# Mutating an antibody against a cold shock domain-containing protein

The target is a cold shock domain-containing protein from a Chloroflexota bacterium.

Target sequence: MLSQRLALTEAVPWWSRARLGRRAVVSTSRRTASVPEGRIKKIIHDRGFGFVRADDGNEVFFHRTELSTVDFDALEEGQAVTFDVVNSPKGPRARNMKQTG

Starting antibody Fv, with heavy (H:) and light (L:) chains each numbered sequentially: VH: DVQLQESGPSLVKPSQTLSLTCSVTGDSIIVRSWSWIRKFPGNRLEYMGYVTINGNTGYNPSLKSRISITRDTSKNQYYLDLNSVTTEDTATYYCANRNLEYWGQGTLVTVSA VL: DIVLTQSPATLSVTPGNSVSLSCRASQSVDEILHWYQQKSHESPRLLIKAADERDSGIPSRFSGSGSGTDFTLSINSVETEDFGMYFCQQDFQPVLTFGGGTKLEIK

Folding the sequences together gives this model.
Amino acid sequence: MLSQRLALTEAVPWWSRARLGRRAVVSTSRRTASVPEGRIKKIIHDRGFGFVRADDGNEVFFHRTELSTVDFDALEEGQAVTFDVVNSPKGPRARNMKQTG
Amino acid sequence: DVQLQESGPSLVKPSQTLSLTCSVTGDSIIVRSWSWIRKFPGNRLEYMGYVTINGNTGYNPSLKSRISITRDTSKNQYYLDLNSVTTEDTATYYCANRNLEYWGQGTLVTVSA
Amino acid sequence: DIVLTQSPATLSVTPGNSVSLSCRASQSVDEILHWYQQKSHESPRLLIKAADERDSGIPSRFSGSGSGTDFTLSINSVETEDFGMYFCQQDFQPVLTFGGGTKLEIK
């Protein structure tokens, strides 16, 4: 039955497209995983969220509240960041996001 | 450590403007975005609005242009102005950062004839 | 506006017992739901962000769960310092809203 898939694509916000599947490869399986890195791709200031292009090519959603060391409105597209990735029903999400040099 | 402290009048008459100051220590206000929140009698919390590091603001529509949030970066302070108050604006007012991680102690403002 | 309904309004518990507090949203807020504690004469304190992420310094007896519209704050082995008000708050839409609160009191 495919009706659930149609409902997902119809109701899914644009940020869930970050899980295109083509490049959903975890960069490492080591016990002490390296911290994922990427660059800010897009910022939606009015809604308080954005997207990171991870170095592995995947898009990862982040919410303003995951930025405790840098203010959300100080971010610029293209800035380098580190973050943890967690799964959620609508795709990968960033946690503990920090700006790097 | 970042510390926030609200100050201003504890009593305001109806139809006047309620003006409050949040003094910030331990960090510069230009590197963070800031909020005002209030708690009514009966423990109902209401988010009032924010000002960003760029000076942009976002306000709760329920306050219908009565609200203004401004900053003075030279004093490391930001402000709440709420125009045309009524007794329904009686509440404890809190300043906080935009992510609501650090809060001031709160200041009770009573609106009464 | 997204309405957050907390239940029960008051929860009486003997220290040492475990409790769960409910927050229901009138529409989905995904995982963007936060929990705050407010004790008498204090300002609110962030406990949990994004449904299940404990804030720095929050004891492990606090945990959060849920997604969409139904959320739970759990406190294992309630301590006397835990009594007070608990609020949920959604950060999914620009008009941020709080729940009406649950009062946790000693039985």
């Amino acid at each position: 039955m495919l009706s659930q898939r149609l409902a997902l694509t119809e109701a899914v916000p644009w940020w869930s497209r970050a899980r295109l599947g083509r490049r959903a490869v975890v960069s490492t399986s080591r016990r002490t995983a390296s911290v994922p890195e990427g660059r800010i791709k897009k910022i939606i200031h009015d809604r308080g969220f954005g997207f990171v292009r991870a170095d592995d090519g995947n898009e990862v959603f982040f919410h303003r509240t995951e930025l405790s060391t840098v203010d959300f409105d100080a971010l610029e597209e293209g800035q380098a960041v580190t973050f943890d990735v967690v799964n959620s029903p609508k795709g990968p999400r960033a946690r503990n996001m920090k700006q790097t040099g | 450590d970042v510390q926030l402290q609200e100050s201003g009048p504890s009593l305001v008459k109806p139809s006047q403007t309620l003006s409050l100051t949040c003094s910030v220590t331990g960090d510069s206000i230009i590197v963070r975005s800031w909020s005002w929140i209030r708690k009514f009698p009966g423990n109902r919390l209401e988010y009032m609005g924010y000002v960003t590091i760029n000076g942009n603001t976002g306000y709760n529509p329920s306050l219908k242009s009565r609200i203004s949030i401004t900053r003075d970066t030279s004093k490391n302070q930001y402000y709440l102005d709420l125009n045309s108050v009524t007794t329904e604006d009686t509440a404890t007012y809190y300043c906080a950062n935009r992510n609501l991680e650090y809060w001031g102690q709160g200041t009770l403002v009573t609106v009464s004839a | 506006d997204i309405v957050l309904t907390q239940s029960p309004a008051t929860l009486s518990v003997t220290p040492g017992n475990s409790v769960s507090l409910s927050c229901r949203a009138s529409q989905s807020v995904d995982e963007i739901l936060h929990w705050y504690q407010q004790k008498s004469h204090e300002s609110p304190r962030l406990l949990i962000k994004a449904a299940d992420e404990r804030d720095s310094g929050i004891p492990s007896r606090f945990s959060g769960s849920g997604s969409g519209t139904d959320f739970t704050l759990s406190i294992n082995s309630v301590e006397t310092e835990d009594f007070g008000m608990y609020f949920c708050q959604q950060d999914f839409q620009p008009v941020l809203t709080f729940g009406g609160g649950t009062k946790l009191e000693i039985k």

All structures and binding effects described here come from computation rather than measurement.

## Step 1: H:p.Val31Arg

H:Val31, in CDR-H1, only grazes target Asp71. How does an arginine variant stack up against its parent, the starting design?

It comes out ahead in the prediction and becomes the new parent. Arginine also just grazes Asp71, so direct contacts do not explain the gain, though longer-range charge attraction may contribute.

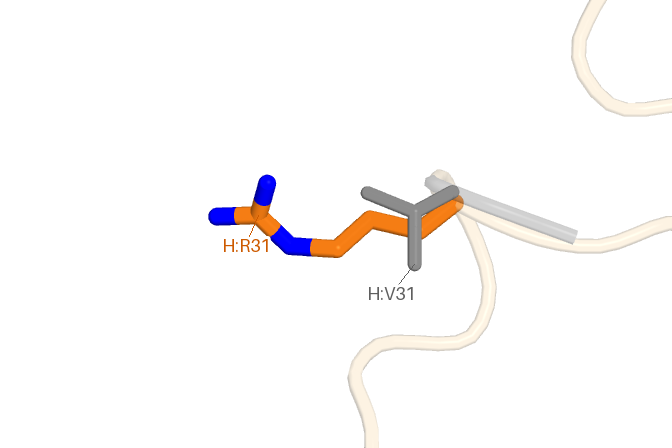
H:p.Val31Arg, with the old side chain gray and the new one orange; target residues, blue in other close-ups, are too distant to appear. Dashes in these pictures mark polar contacts in a single prediction; the text goes by what most predictions agree on, which may be fewer bonds.

## Step 2: H:p.Arg32Trp

Next door, H:Arg32 hydrogen-bonds to the backbone of target Ser68. Briefly, what does tryptophan here do for binding?

It improves predicted binding, and the mutation is kept. The ring lies against target Thr69, Val70 and Asp71. Covering this loop probably outweighs losing both the Ser68 bond and a bond from H:Ser33 to target Asp73.

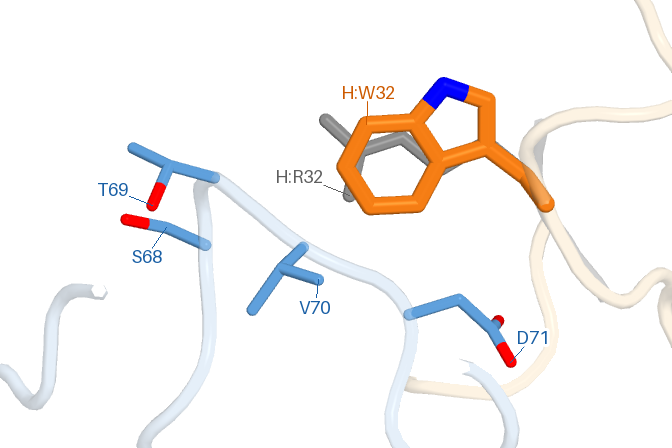
H:p.Arg32Trp beside target Ser68 to Asp71, with the old binder laid onto the new pose.

## Step 3: H:p.Arg98Pro

H:Arg98, in CDR-H3, forms a salt bridge with target Asp73. Despite their like charges, it also rests against target Arg64 and bonds to it through its own backbone. Which binds more strongly, a proline variant or the parent?

The parent, by a wide predicted margin. The variant finds no reliable placement on the target. Proline may distort the loop as well as removing arginine's contacts.

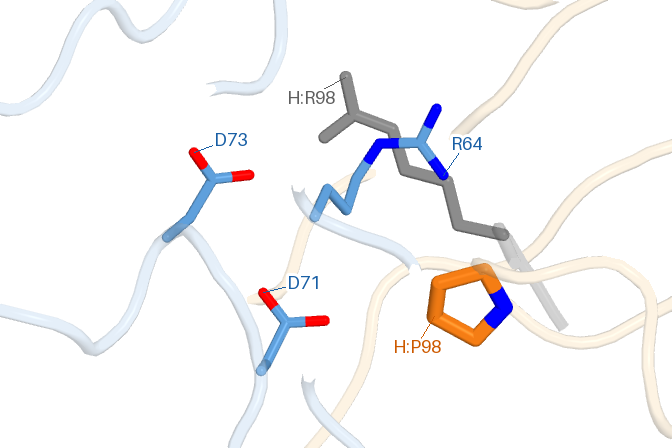
H:p.Arg98Pro laid onto the parent's pose, near target Arg64, Asp71 and Asp73.

## Step 4: H:p.Arg98Gln

Glutamine now replaces the same arginine, the partner of target Arg64 and Asp73. Does this sacrifice binding strength?

Yes, much of the predicted strength goes, and again no dependable pose emerges. Glutamine lacks proline's backbone restriction, which suggests that arginine's reach or charge matters in itself.

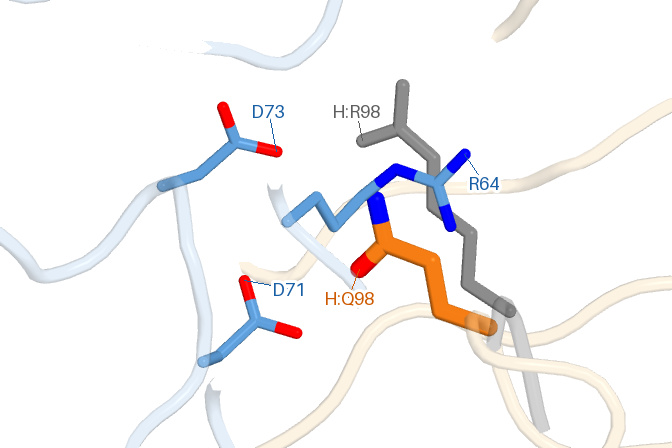
H:p.Arg98Gln laid onto the parent's pose, near target Arg64, Asp71 and Asp73.

## Step 5: H:p.Ser33Thr

H:Ser33, in CDR-H1, hydrogen-bonds to target Asp71 through both backbone and side chain. Does threonine hurt binding?

No, predicted binding is essentially unchanged, and the parent stays. Threonine keeps these bonds, probably because it too is small and carries a hydroxyl. Elsewhere, light-chain contacts with target Thr65 grow, while H:Thr52 and H:Arg98 let go of target Asp73 and H:Arg98 loses its backbone bond.

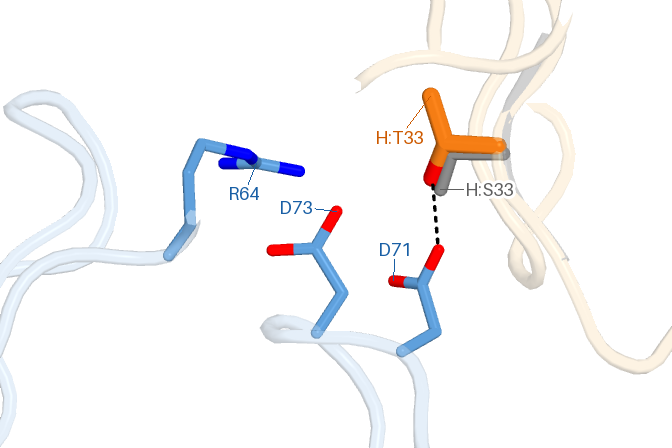
H:p.Ser33Thr with target Arg64, Asp71 and Asp73.

## Step 6: H:p.Ser33Tyr

Tyrosine takes the place of the serine that bonds to target Asp71. Would you expect it to improve or spoil binding?

It is predicted to spoil it badly, leaving no trustworthy pose. Tyrosine has a hydroxyl too, but at the far end of a ring that probably does not fit.

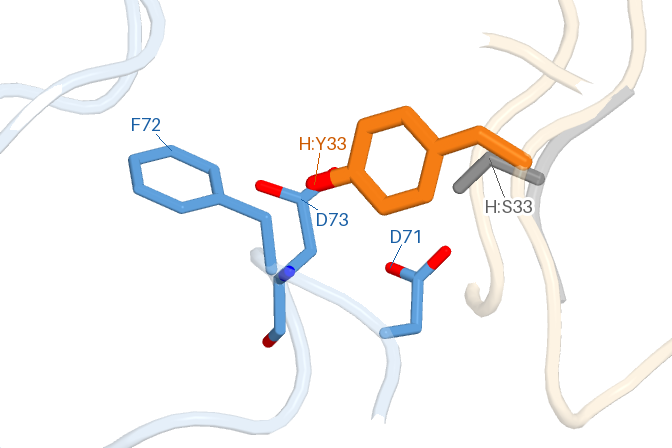
H:p.Ser33Tyr laid onto the parent's pose, near target Asp71, Phe72 and Asp73.

## Step 7: L:p.Glu53Met

L:Glu53, in CDR-L2, lies against target Arg95 and forms a salt bridge with it, but also sits near the like-charged target Glu66. How does methionine compare with the parent?

It falls behind in modelled binding. Methionine still touches Arg95 but cannot pair with its charge. The salt bridge seems worth more than relief from Glu66, even with new contacts from H:Trp32 to target Ser68 and L:Asp30 to target Arg93.

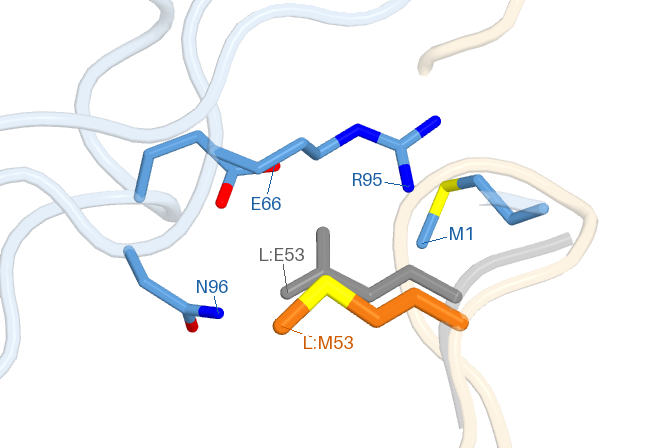
L:p.Glu53Met with target Glu66, Arg95 and Asn96.

## Step 8: L:p.Lys49Leu

The framework residue L:Lys49 hydrogen-bonds to the backbone of target Thr65 and forms a salt bridge with target Glu66. In short, what does leucine do to binding?

It severely impairs predicted binding. Leucine leans on Thr65 but makes neither polar interaction, so lysine's charged tip is probably what counts.

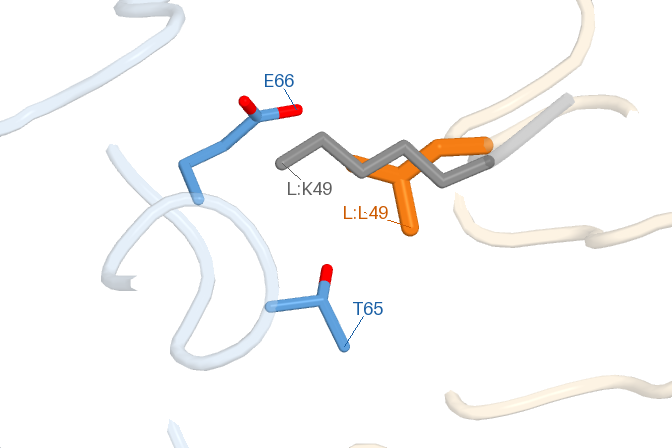
L:p.Lys49Leu with target Thr65 and Glu66.

## Step 9: H:p.Asn99Gly

H:Asn99, in CDR-H3, nestles against target Arg64 and Thr65, hydrogen-bonding to the Arg64 side chain and the target backbone at Arg64 and Leu67. Which ranks higher, a glycine variant or the parent?

The parent is predicted to bind far more strongly. Glycine makes no lasting contact, and H:Arg98 loses its hold on Arg64, although H:Ser33 regains its bond to target Asp73. Asparagine likely both anchors the loop and positions its neighbour.

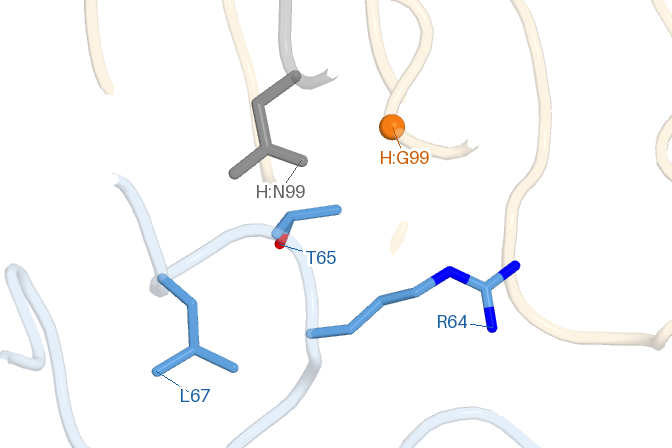
H:p.Asn99Gly with target Arg64, Thr65 and Leu67.

## Step 10: L:p.Phe92Pro

L:Phe92, in CDR-L3, bonds through its backbone to target Arg47. Does proline cost binding strength?

Yes, the computed cost is large. Proline touches Arg47 without the hydrogen bond, and backbone bonds from L:Asp91 to target His63 and H:Arg98 to target Arg64 also vanish. Its rigid ring may bend the loop out of register.

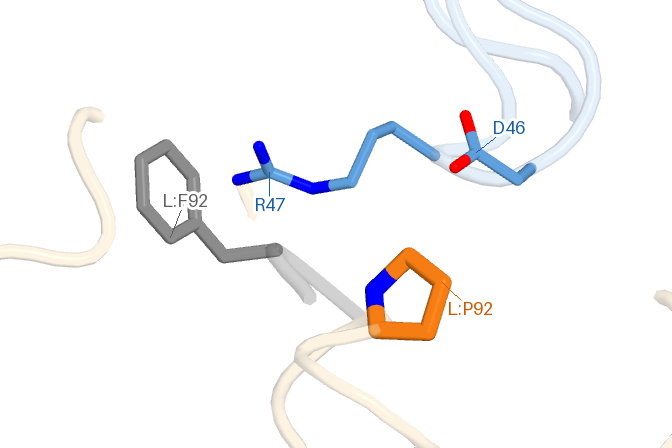
L:p.Phe92Pro beside target Asp46 and Arg47, with the old binder laid onto the new pose.

## Step 11: H:p.Thr52Tyr

H:Thr52, in CDR-H2, rests against target Asp73. Does tyrosine harm binding?

Yes, predicted binding suffers greatly. Tyrosine still meets Asp73, and H:Ser33 gains a bond there, but H:Arg98 loses its salt bridge and backbone bond, and H:Asn99 leaves target Thr65. The extra bulk may unseat CDR-H3.

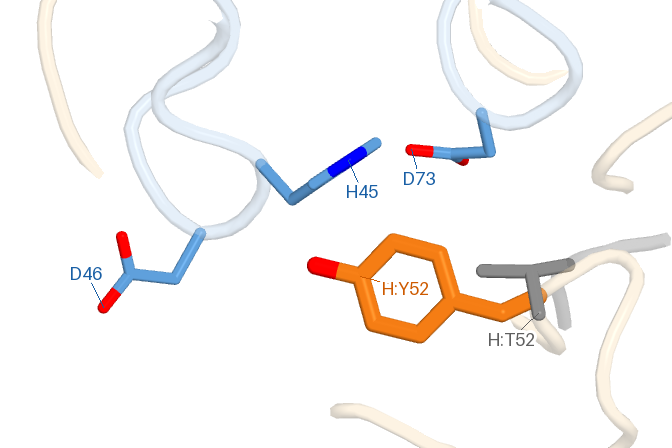
H:p.Thr52Tyr with target His45, Asp46 and Asp73.

## Step 12: H:p.Ser33Arg

Arginine brings a positive charge to where H:Ser33 bonds with the acidic target Asp71. Is it likely to improve or spoil binding?

It spoils predicted binding severely, and the pose becomes uncertain. Complementary charge apparently cannot rescue a side chain too long for the site.

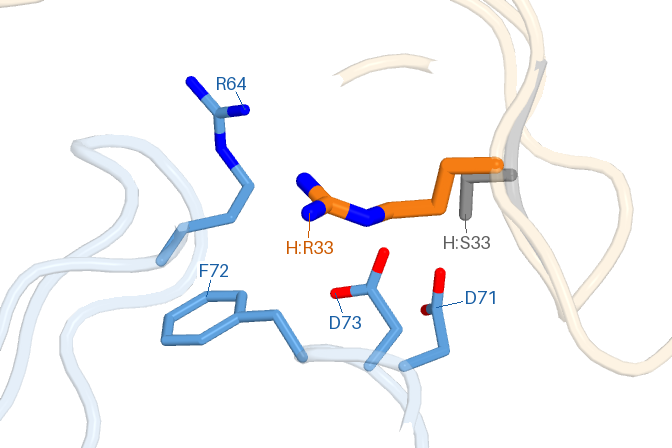
H:p.Ser33Arg laid onto the parent's pose, near target Arg64 and Asp71 to Asp73.

## Step 13: H:p.Ser33Leu

Leucine swaps that serine's hydroxyl, a partner of target Asp71, for a hydrophobic branch. Where does this variant stand against the parent?

Far behind in the prediction, with no convincing pose. Leucine cannot make the side-chain bond and probably crowds the site as well.

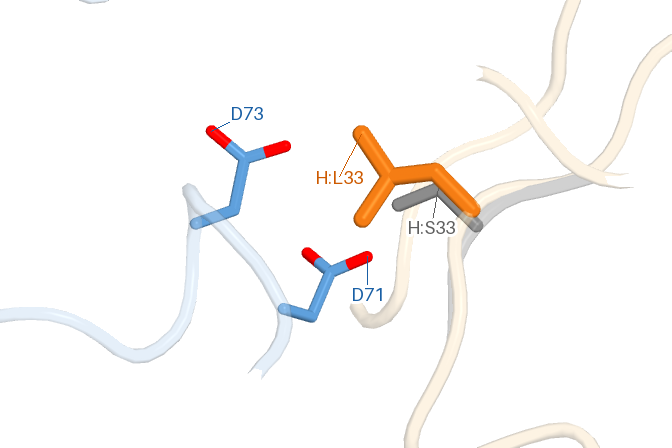
H:p.Ser33Leu laid onto the parent's pose, near target Asp71 and Asp73.

## Step 14: L:p.His34Ser

L:His34, in CDR-L1, sits against target Thr65. Put simply, how does serine affect binding?

There is no clear predicted effect, so histidine stays. Serine has no consistent contact with the target, and the pose shifts. Either histidine's contact contributes little or the shift compensates.

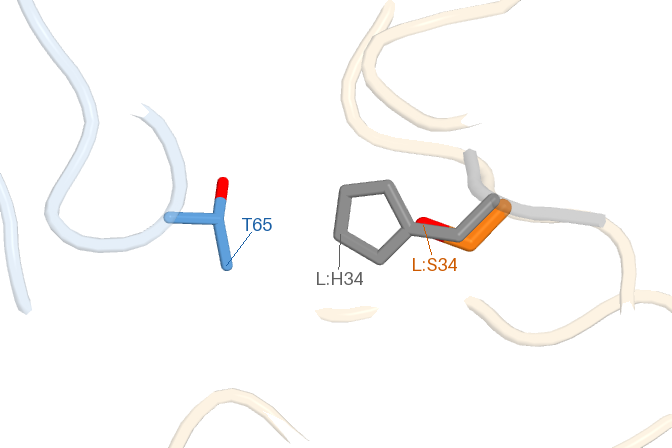
L:p.His34Ser with target Thr65.

## Step 15: H:p.Trp32Ile

H:Trp32 covers target Thr69, Val70 and Asp71. Which is the stronger binder, an isoleucine variant or the parent?

The parent, according to the prediction. Isoleucine merely brushes Asp71, and a new bond from H:Asn54 to the backbone of target Asp73 does not make up the difference. The ring's breadth seems to matter beyond simple hydrophobicity.

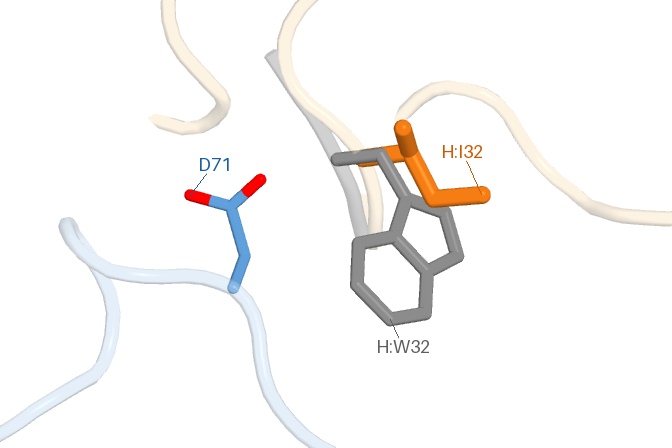
H:p.Trp32Ile beside target Asp71, with the old binder laid onto the new pose.

## Step 16: L:p.Asp30Glu

L:Asp30, in CDR-L1, touches target Lys90 and forms a salt bridge with it. Does the longer glutamate give up binding strength?

No, predicted strength is preserved, though the mutation is not carried forward. Glutamate holds Lys90 and also pairs with target Arg93. Its extra flexibility may offset the added salt bridge.

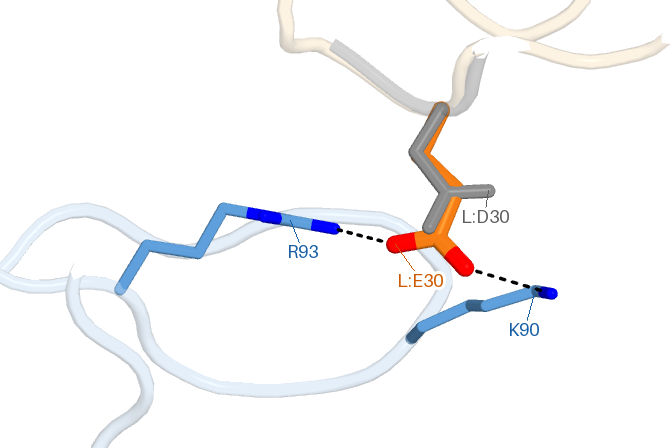
L:p.Asp30Glu with target Lys90 and Arg93.

## Step 17: L:p.Phe92Trp

Tryptophan enlarges the ring of L:Phe92, whose backbone bonds to target Arg47. Does it hurt binding?

No, it helps in the prediction, and the variant becomes the parent. Tryptophan keeps the backbone bond and reaches target Phe49 and Phe61, while L:Asp30 gains a salt bridge with target Arg93. Packing against these aromatic strand residues probably drives the gain.

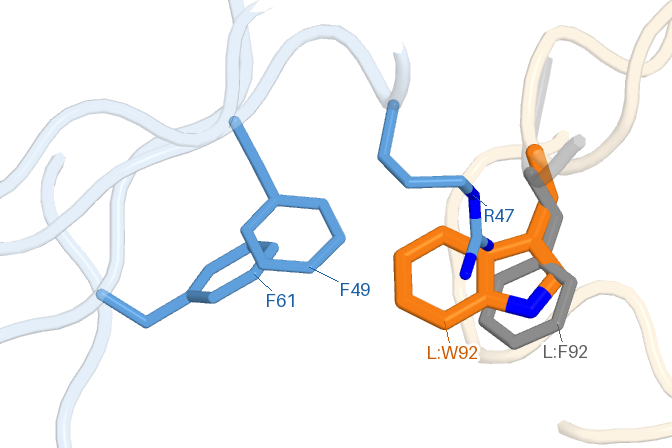
L:p.Phe92Trp with target Arg47, Phe49 and Phe61.

## Step 18: L:p.Lys49Phe

Phenylalanine replaces L:Lys49, the polar partner of target Thr65 and Glu66. Would you say it tends to improve or spoil binding?

It is predicted to spoil it heavily, so lysine stays. The ring rests on Glu66 and the pose moves. As with leucine, nonpolar contact seems a poor substitute for lysine's hydrogen bond and salt bridge.

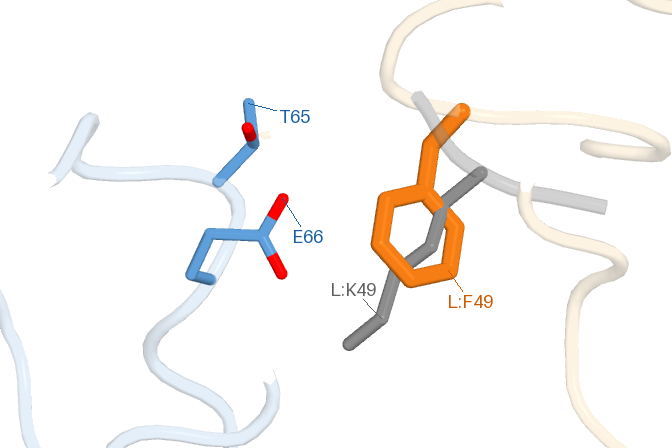
L:p.Lys49Phe with target Thr65 and Glu66.

## The design with H:p.Val31Arg, H:p.Arg32Trp and L:p.Phe92Trp

The best design carries these three mutations. It is predicted to bind far better than the start, and its interface is modelled with confidence.

Final sequence: VH: DVQLQESGPSLVKPSQTLSLTCSVTGDSIIRWSWSWIRKFPGNRLEYMGYVTINGNTGYNPSLKSRISITRDTSKNQYYLDLNSVTTEDTATYYCANRNLEYWGQGTLVTVSA VL: DIVLTQSPATLSVTPGNSVSLSCRASQSVDEILHWYQQKSHESPRLLIKAADERDSGIPSRFSGSGSGTDFTLSINSVETEDFGMYFCQQDWQPVLTFGGGTKLEIK

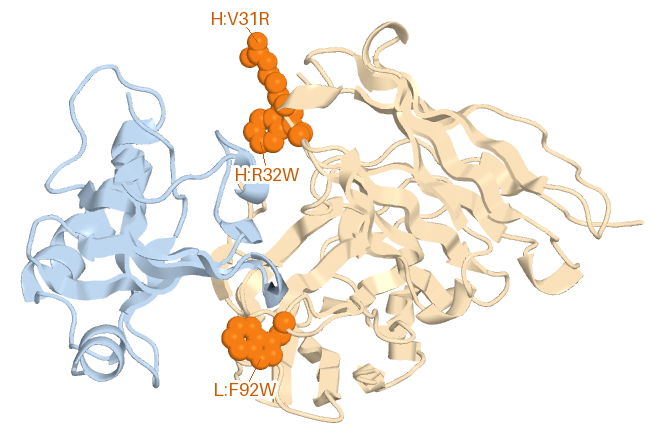
The whole final complex, with the target pale blue, the binder pale orange and the mutated side chains as orange spheres.

## What this target wants from a binder

The predictions favor a polar core around target Arg64, Thr65 and Glu66, supplied by H:Arg98, H:Asn99 and the framework residue L:Lys49. Every replacement tried at these positions causes a large predicted loss. Facing target Asp71 and Asp73, they favor small hydroxyl-bearing residues: serine or threonine at H:33, and threonine over tyrosine at H:52.

Broad aromatic rings are favored where there is surface to cover, with H:Trp32 on the target's Thr69 to Asp71 loop and L:Trp92 on target Phe49 and Phe61. Arginine is preferred to valine at H:31, for reasons the contacts leave open.

Acidic light-chain residues meet target Lys90, Arg93 and Arg95. The predictions prefer glutamate to methionine at L:53 and accept either acid at L:30. They also tolerate serine in place of L:His34.

They argue against proline at H:98 or L:92, glycine at H:99, bulk at H:33 or H:52, and trading the salt bridges of L:Lys49 or L:Glu53 for hydrophobic contact.